Scientist: The target is a bacterial DUF3010 domain-containing protein: MPKVCGIELKGSEAILAIIDADGNGQQYINIEPRKIKIGDDESTNAVLSFYESFKSYVTNNHIEVVVVKKRKKNGSMSGGGVSFKLEALIQLNGTAEVVFVSGQGIAASHKKDNFELPEGINKYQEAAFMSACLYLRKNKGALYL

The starting antibody Fv, numbered sequentially along each chain, is: VH: QVQLVQSGAEVKKPGASVKVSCKASGYTFTDYRMHWVRQAPGQGLEYMGWINPGSGRTNYAQKFQGRVTMTRDTSISTVYMEVRRLRSDDTAVYYCATALGTERVWGQGTLVTVSS VL: DIVMTQSPSSLSASVGDRVTITCRASQNIKNDLHWYQHEPGKAPKLLIYAASNLAGGVTSRFSGSGSGTDFTLTISTLQPEDFATYYCLQVYNSISTFGGGTKVDIK

A model of the two together, with the target as the first chain:
Amino acid sequence: MPKVCGIELKGSEAILAIIDADGNGQQYINIEPRKIKIGDDESTNAVLSFYESFKSYVTNNHIEVVVVKKRKKNGSMSGGGVSFKLEALIQLNGTAEVVFVSGQGIAASHKKDNFELPEGINKYQEAAFMSACLYLRKNKGALYL
Amino acid sequence: QVQLVQSGAEVKKPGASVKVSCKASGYTFTDYRMHWVRQAPGQGLEYMGWINPGSGRTNYAQKFQGRVTMTRDTSISTVYMEVRRLRSDDTAVYYCATALGTERVWGQGTLVTVSS
Amino acid sequence: DIVMTQSPSSLSASVGDRVTITCRASQNIKNDLHWYQHEPGKAPKLLIYAASNLAGGVTSRFSGSGSGTDFTLTISTLQPEDFATYYCLQVYNSISTFGGGTKVDIK
């Protein structure tokens, strides 16, 4: 059963929430870091540092699937340019499958059956956590025979 | 209403290849892994691997690494499973299957006979 | 790949008997184990998911227990429709593995 990392990209940071799923349910994994930040995104060393940090995070925590909350690419409510750089670096991680979920999908699924925030999670992780929850609600029964 | 329909039986010689198709209907094809399982005569079920039809990502059991290739065509909701360098012990009924929540749907099976 | 050792490989039983089938995993798989029933000429049927949960439409004569490495399928009162081959399937790893199967024959 999969270990899933939900991600919200916001400004210069990737906000993270890990859920470990099994046949009886799912459990939020309360560990650090809860964010990975990029320094100067015009510095090659800072870009490489973010990439290596995320790649290590995925490997060390045995993450099978990374679930990124979609953002608009255009318009007044679009994601910032730095955050799309982070998205690309996350897609290059090499070991975990990267999938995307919409804010509309999260909201619709939450309205039908609320995603309860677990003990130990920080409020700013809510979107990341709910992204992972949506993925698991839609896909957990679709992965294994 | 959910259905998996496989291609027909095949007879092959050792060293040849076989490609079995599995056409899905009645559900969102790209949302669910497609699994392949075989059963040789008088033997148990043997898990071969899966394909994610949405991404094309595959994973194969170690026994089949390097001999099996799974592909899909999303325009016709069809997966393909190819076994190369066939041996007589590849004679089996090959099944595609998917899990829809707690529901399981299996294809009708495709007999592949490998004989000289 | 995780090896599943299923026993017995076959058994003979009468209608009304209590039947017990076991699977042992080569490593800890938590409760990520399913039980399937397979009759010749039919598709395999899911009986028990996640070690102990009865699948929809499955008679309560079937039950599953165990966690970690040792798992048991029990048929409390064997019926004529229960003569089939039974398989455990680990769903812990990305690549699943069947046990060798247990054929339940009429005595």

Colleague: All structures and affinity outcomes here are computed predictions, with no measurement behind them.

Scientist: What does VH S55G do?

Colleague: Predicted affinity is about the same, so the parent stays. In CDR-H2, S55 only grazes target E97, and glycine makes no lasting contact. The hydroxyl seems to contribute little in this parent.

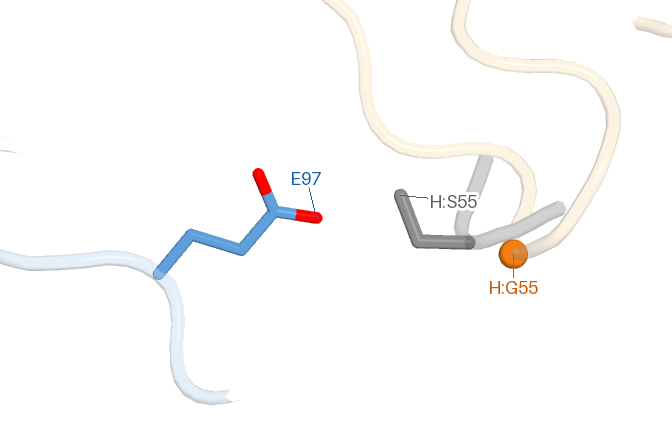
VH S55G beside target E97, with the old side chain gray, the new residue orange and the target blue. The close-ups each come from a single predicted structure, whose polar contacts are dashed; some don't hold up in repeat predictions, and the text doesn't count them.

Scientist: What about VH R33K together with VH N52D?

Colleague: Predicted affinity falls. In the parent, R33 of CDR-H1 forms a salt bridge with target E64, hydrogen-bonds to the backbones of target A142 and L143, and rests against L143. N52 of CDR-H2 hydrogen-bonds to target E97. The mutant cannot be placed reliably, so its contacts are unknown. Lysine may lack arginine's reach, and aspartate may repel E97, but their effects cannot be separated.

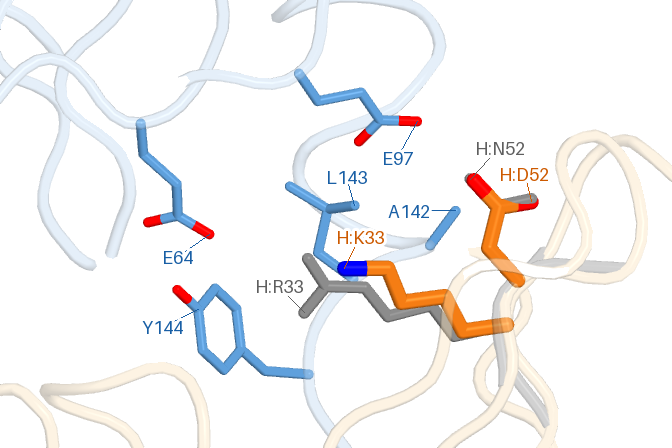
VH R33K and N52D overlaid on the parent's pose, with target E64, E97 and A142 to Y144.

Scientist: And VH R33Q alone?

Colleague: This is expected to reduce affinity, and no dependable binding mode emerges. Glutamine can hydrogen-bond, but it is shorter than arginine and cannot form the salt bridge with target E64. Arginine probably suits this position because it combines charge with a long, branched tip that also reaches the target's L143 backbone.

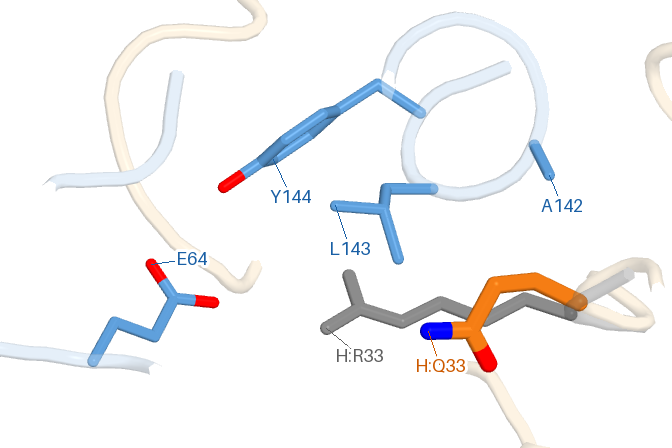
VH R33Q on the parent's pose, with target E64 and A142 to Y144.

Scientist: How does VL K30F fare?

Colleague: Predicted affinity is lower. K30 in CDR-L1 makes a salt bridge with target D20. The mutant's placement is uncertain, but phenylalanine has no charge to offer that carboxylate, which is a likely reason for the loss.

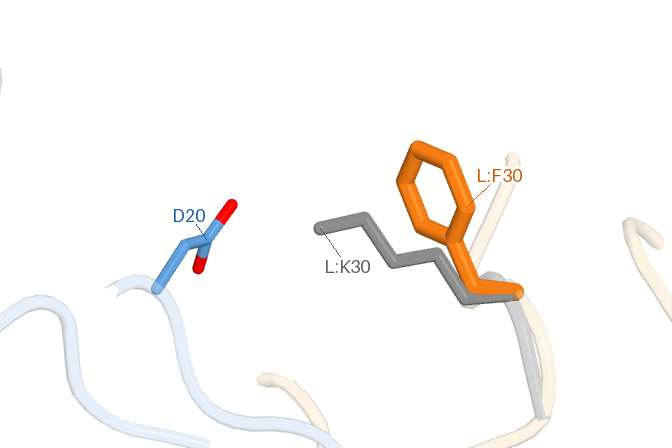
VL K30F on the parent's pose, with target D20.

Scientist: Suppose VH R104V is combined with VL H34L.

Colleague: Predicted affinity falls. VH R104 in CDR-H3 lies against L145, the last residue of the target chain, while VL H34 in CDR-L1 just brushes it. The new contacts are unresolved. Hydrophobic replacements might seem natural beside a leucine, but arginine's long stem is itself a packing surface, and valine may be too short to match it. Either replacement could be responsible.

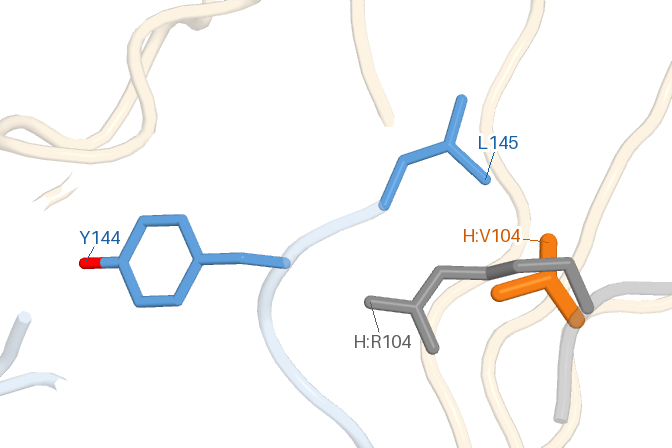
VH R104V on the parent's pose, with target Y144 and L145.

Scientist: What happens with VH R57E?

Colleague: The mutant has lower predicted affinity. R57 in CDR-H2 hydrogen-bonds to the backbone of target T95 and lies along target E97. There is no trustworthy pose with glutamate, though a negative charge so near E97 would plausibly be repelled.

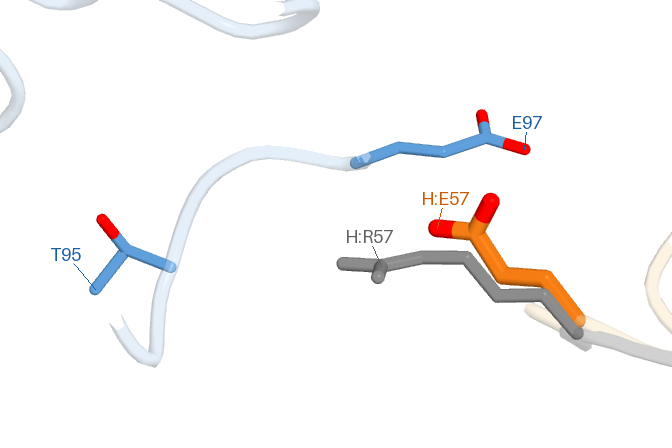
VH R57E on the parent's pose, with target T95 and E97.

Scientist: And VH H35E?

Colleague: That is also expected to reduce affinity. H35 in CDR-H1 sits against target Y144 and L145. Where the glutamate ends up is unclear, but it presumably gives up the ring's packing and puts a charge, costly to strip of water, among large hydrophobic side chains.

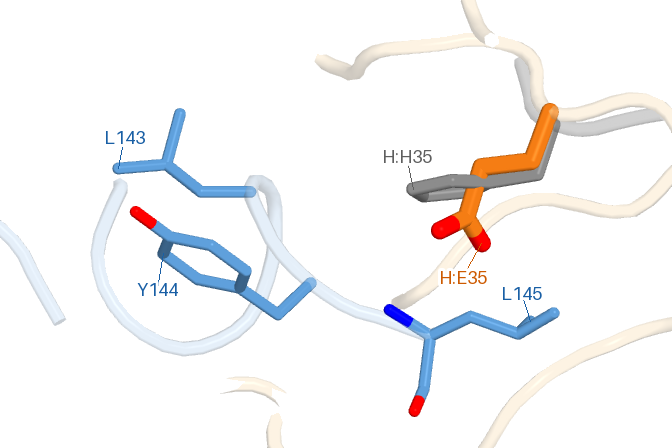
VH H35E on the parent's pose, with target L143, Y144 and L145.

Scientist: What comes of VH D31Q with VL L89T?

Colleague: Predicted affinity is essentially unchanged, and neither replacement is kept. VH D31 in CDR-H1 has only a glancing contact with target A142, and glutamine has no persistent partner. VL L89 in CDR-L3 presses against target L145, which the smaller threonine hardly reaches. The antibody also adopts a different pose, so the contacts do not explain why the lost packing is tolerated.

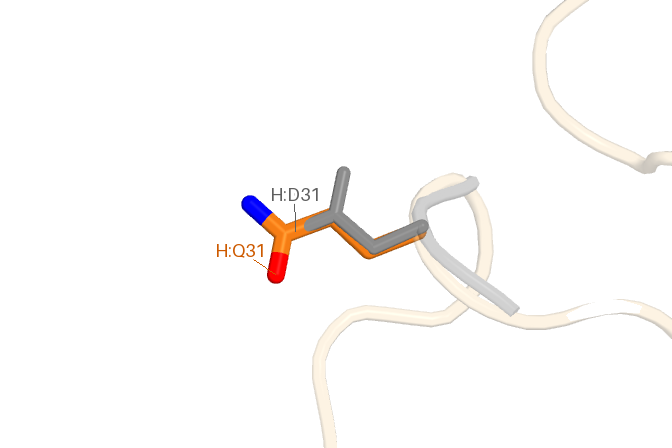
VH D31Q with the parent overlaid on the mutant's pose and no target residue near enough to draw.

Scientist: What is the effect of VL S96E?

Colleague: Predicted affinity is lower than the parent's. S96 in CDR-L3 lightly touches target Y144, and the mutant has no well-defined pose. A slight contact need not mean spare room: glutamate may be too large, or too charged, to sit beside that ring.

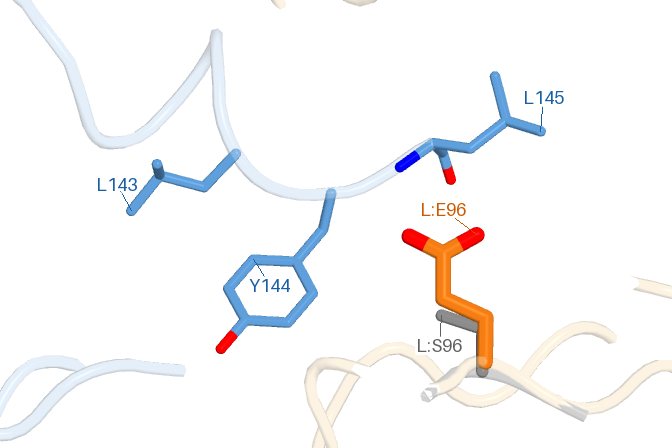
VL S96E on the parent's pose, with target L143, Y144 and L145.

Scientist: How about VH A99Y?

Colleague: Predicted affinity falls. A99 in CDR-H3 skims target G141, A142, Y144 and L145. The tyrosine's contacts cannot be assigned, but with the target's tail already so close around a methyl group, an aromatic ring probably crowds it.

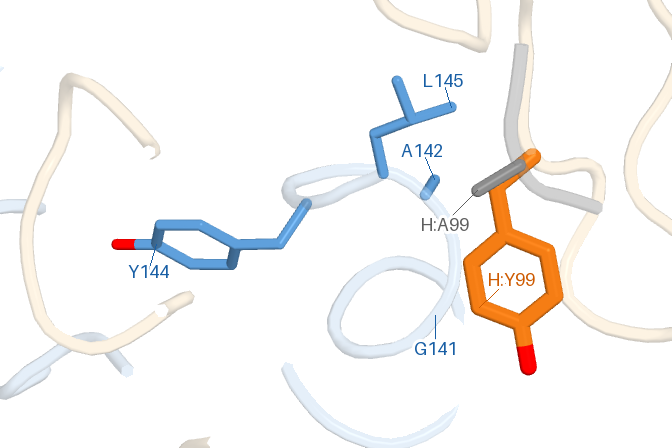
VH A99Y on the parent's pose, with target G141, A142, Y144 and L145.

Scientist: And VH A97H?

Colleague: It lowers predicted affinity, so the starting antibody is still the parent. A97, at the base of CDR-H3, nestles against target L145. No reliable complex is modelled with histidine, whose larger, more polar side chain may take up the space that the leucine needs.

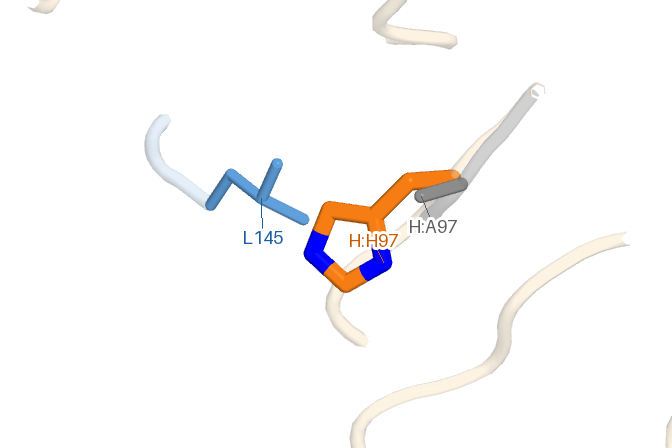
VH A97H on the parent's pose, with target L145.

Scientist: What does VL K30R give?

Colleague: Predicted affinity rises, and this mutant becomes the parent. Arginine keeps the salt bridge with target D20 and adds a hydrogen bond to the backbone of target A21. Elsewhere, VH H35 gains a hydrogen bond to the target's L143 backbone, and VL S94 settles against target E64. Taken with K30F, this suggests that the position favors a positive charge, with arginine's longer reach and extra donors as a bonus.

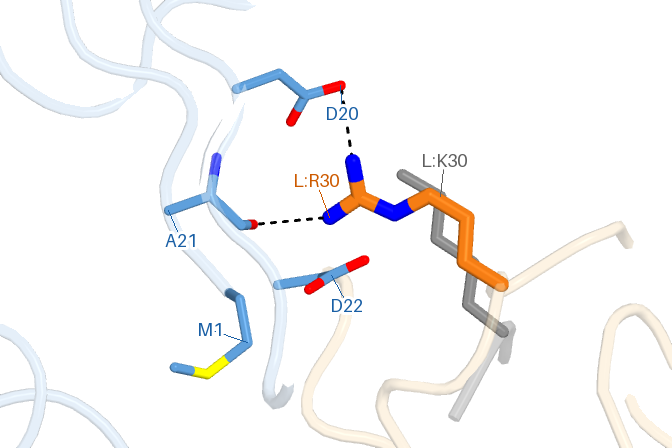
VL K30R with target M1, D20, A21 and D22.

Scientist: What about VH R57F together with VL S94I?

Colleague: Predicted affinity is much higher, and both replacements pass into the parent. VH F57 gives up arginine's hydrogen bond to the target's T95 backbone but lies against target A96 as well as E97. VL I94 in CDR-L3 contacts target E64, as serine does, and VL R30 now also leans on target D22.

The larger nonpolar surfaces may fit better, since even glutamate has a carbon stem to pack against, but neither replacement can be credited alone. VH position 57 evidently can do without a positive charge here, so the trouble with R57E may lie more in the acid introduced than in the arginine removed.

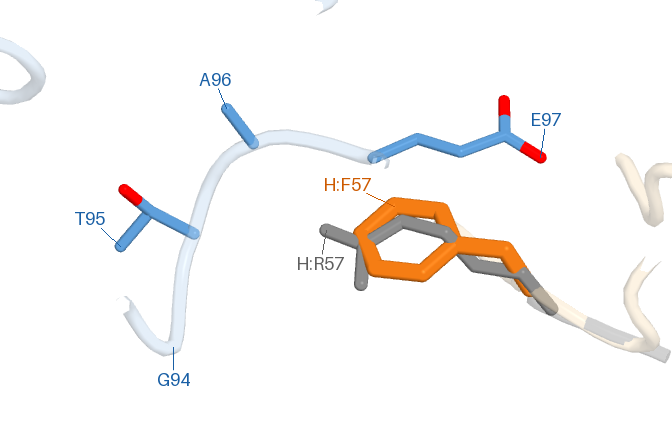
VH R57F with target G94, T95, A96 and E97.

Scientist: How does VL N93R fare?

Colleague: It is expected to enhance affinity, and it is carried forward. N93 in CDR-L3 only brushes target M1 and Y144. Arginine forms a salt bridge with target D20 and lies against target K3, while VL I94 gains a backbone hydrogen bond to target Y144. The nearby positive charge of K3 is a potential penalty, but the salt bridge and packing appear to outweigh it.

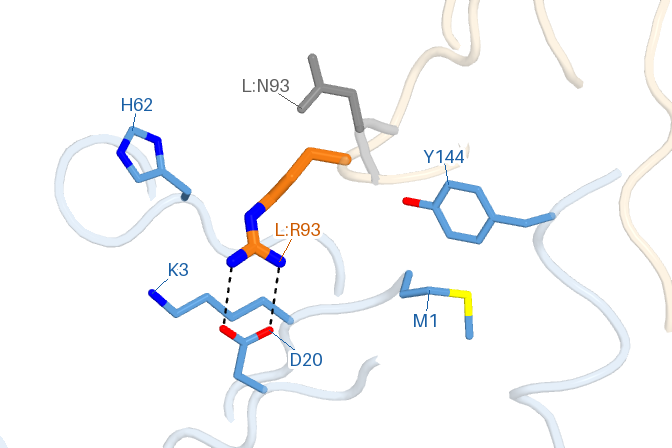
VL N93R with target M1, K3, D20, H62 and Y144.

Scientist: Which design is best overall?

Colleague: The one carrying VH R57F with VL K30R, N93R and S94I, whose predicted affinity is far higher than the starting antibody's: VH: QVQLVQSGAEVKKPGASVKVSCKASGYTFTDYRMHWVRQAPGQGLEYMGWINPGSGFTNYAQKFQGRVTMTRDTSISTVYMEVRRLRSDDTAVYYCATALGTERVWGQGTLVTVSS VL: DIVMTQSPSSLSASVGDRVTITCRASQNIRNDLHWYQHEPGKAPKLLIYAASNLAGGVTSRFSGSGSGTDFTLTISTLQPEDFATYYCLQVYRIISTFGGGTKVDIK

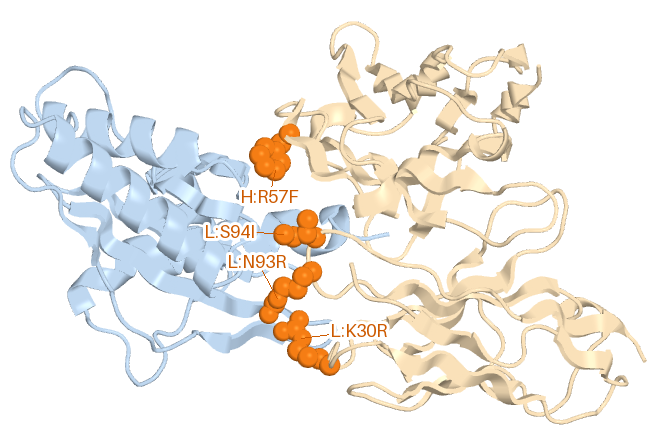
The final complex, with the target pale blue, the antibody pale orange and the side chains that differ from the start as orange spheres.

Scientist: So what does this target want from a binder?

Colleague: The predictions favor a close fit around the target's tail, from G141 to L145. VH H35, A97, R104 and W106 and VL L89 surround target L145, and VL Y36 hydrogen-bonds to its backbone. Small side chains are favored at VH 97, VH 99 and VL 96, along with histidine at VH 35 and an arginine at VH 33 that links the tail to target E64.

Around that core, they favor arginines at VL 30 and 93 facing target D20, while the backbones of VL V91 and Y92 hold target M1. Phenylalanine at VH 57 and isoleucine at VL 94 are favored as a pair. VH N52 and S55 hydrogen-bond to target E97 in the final complex, although the serine appears dispensable in the starting antibody.

The predictions argue against adding bulk around the tail, introducing acids beside target Y144, L145 or E97, and removing the positive charges that face target D20 and E64.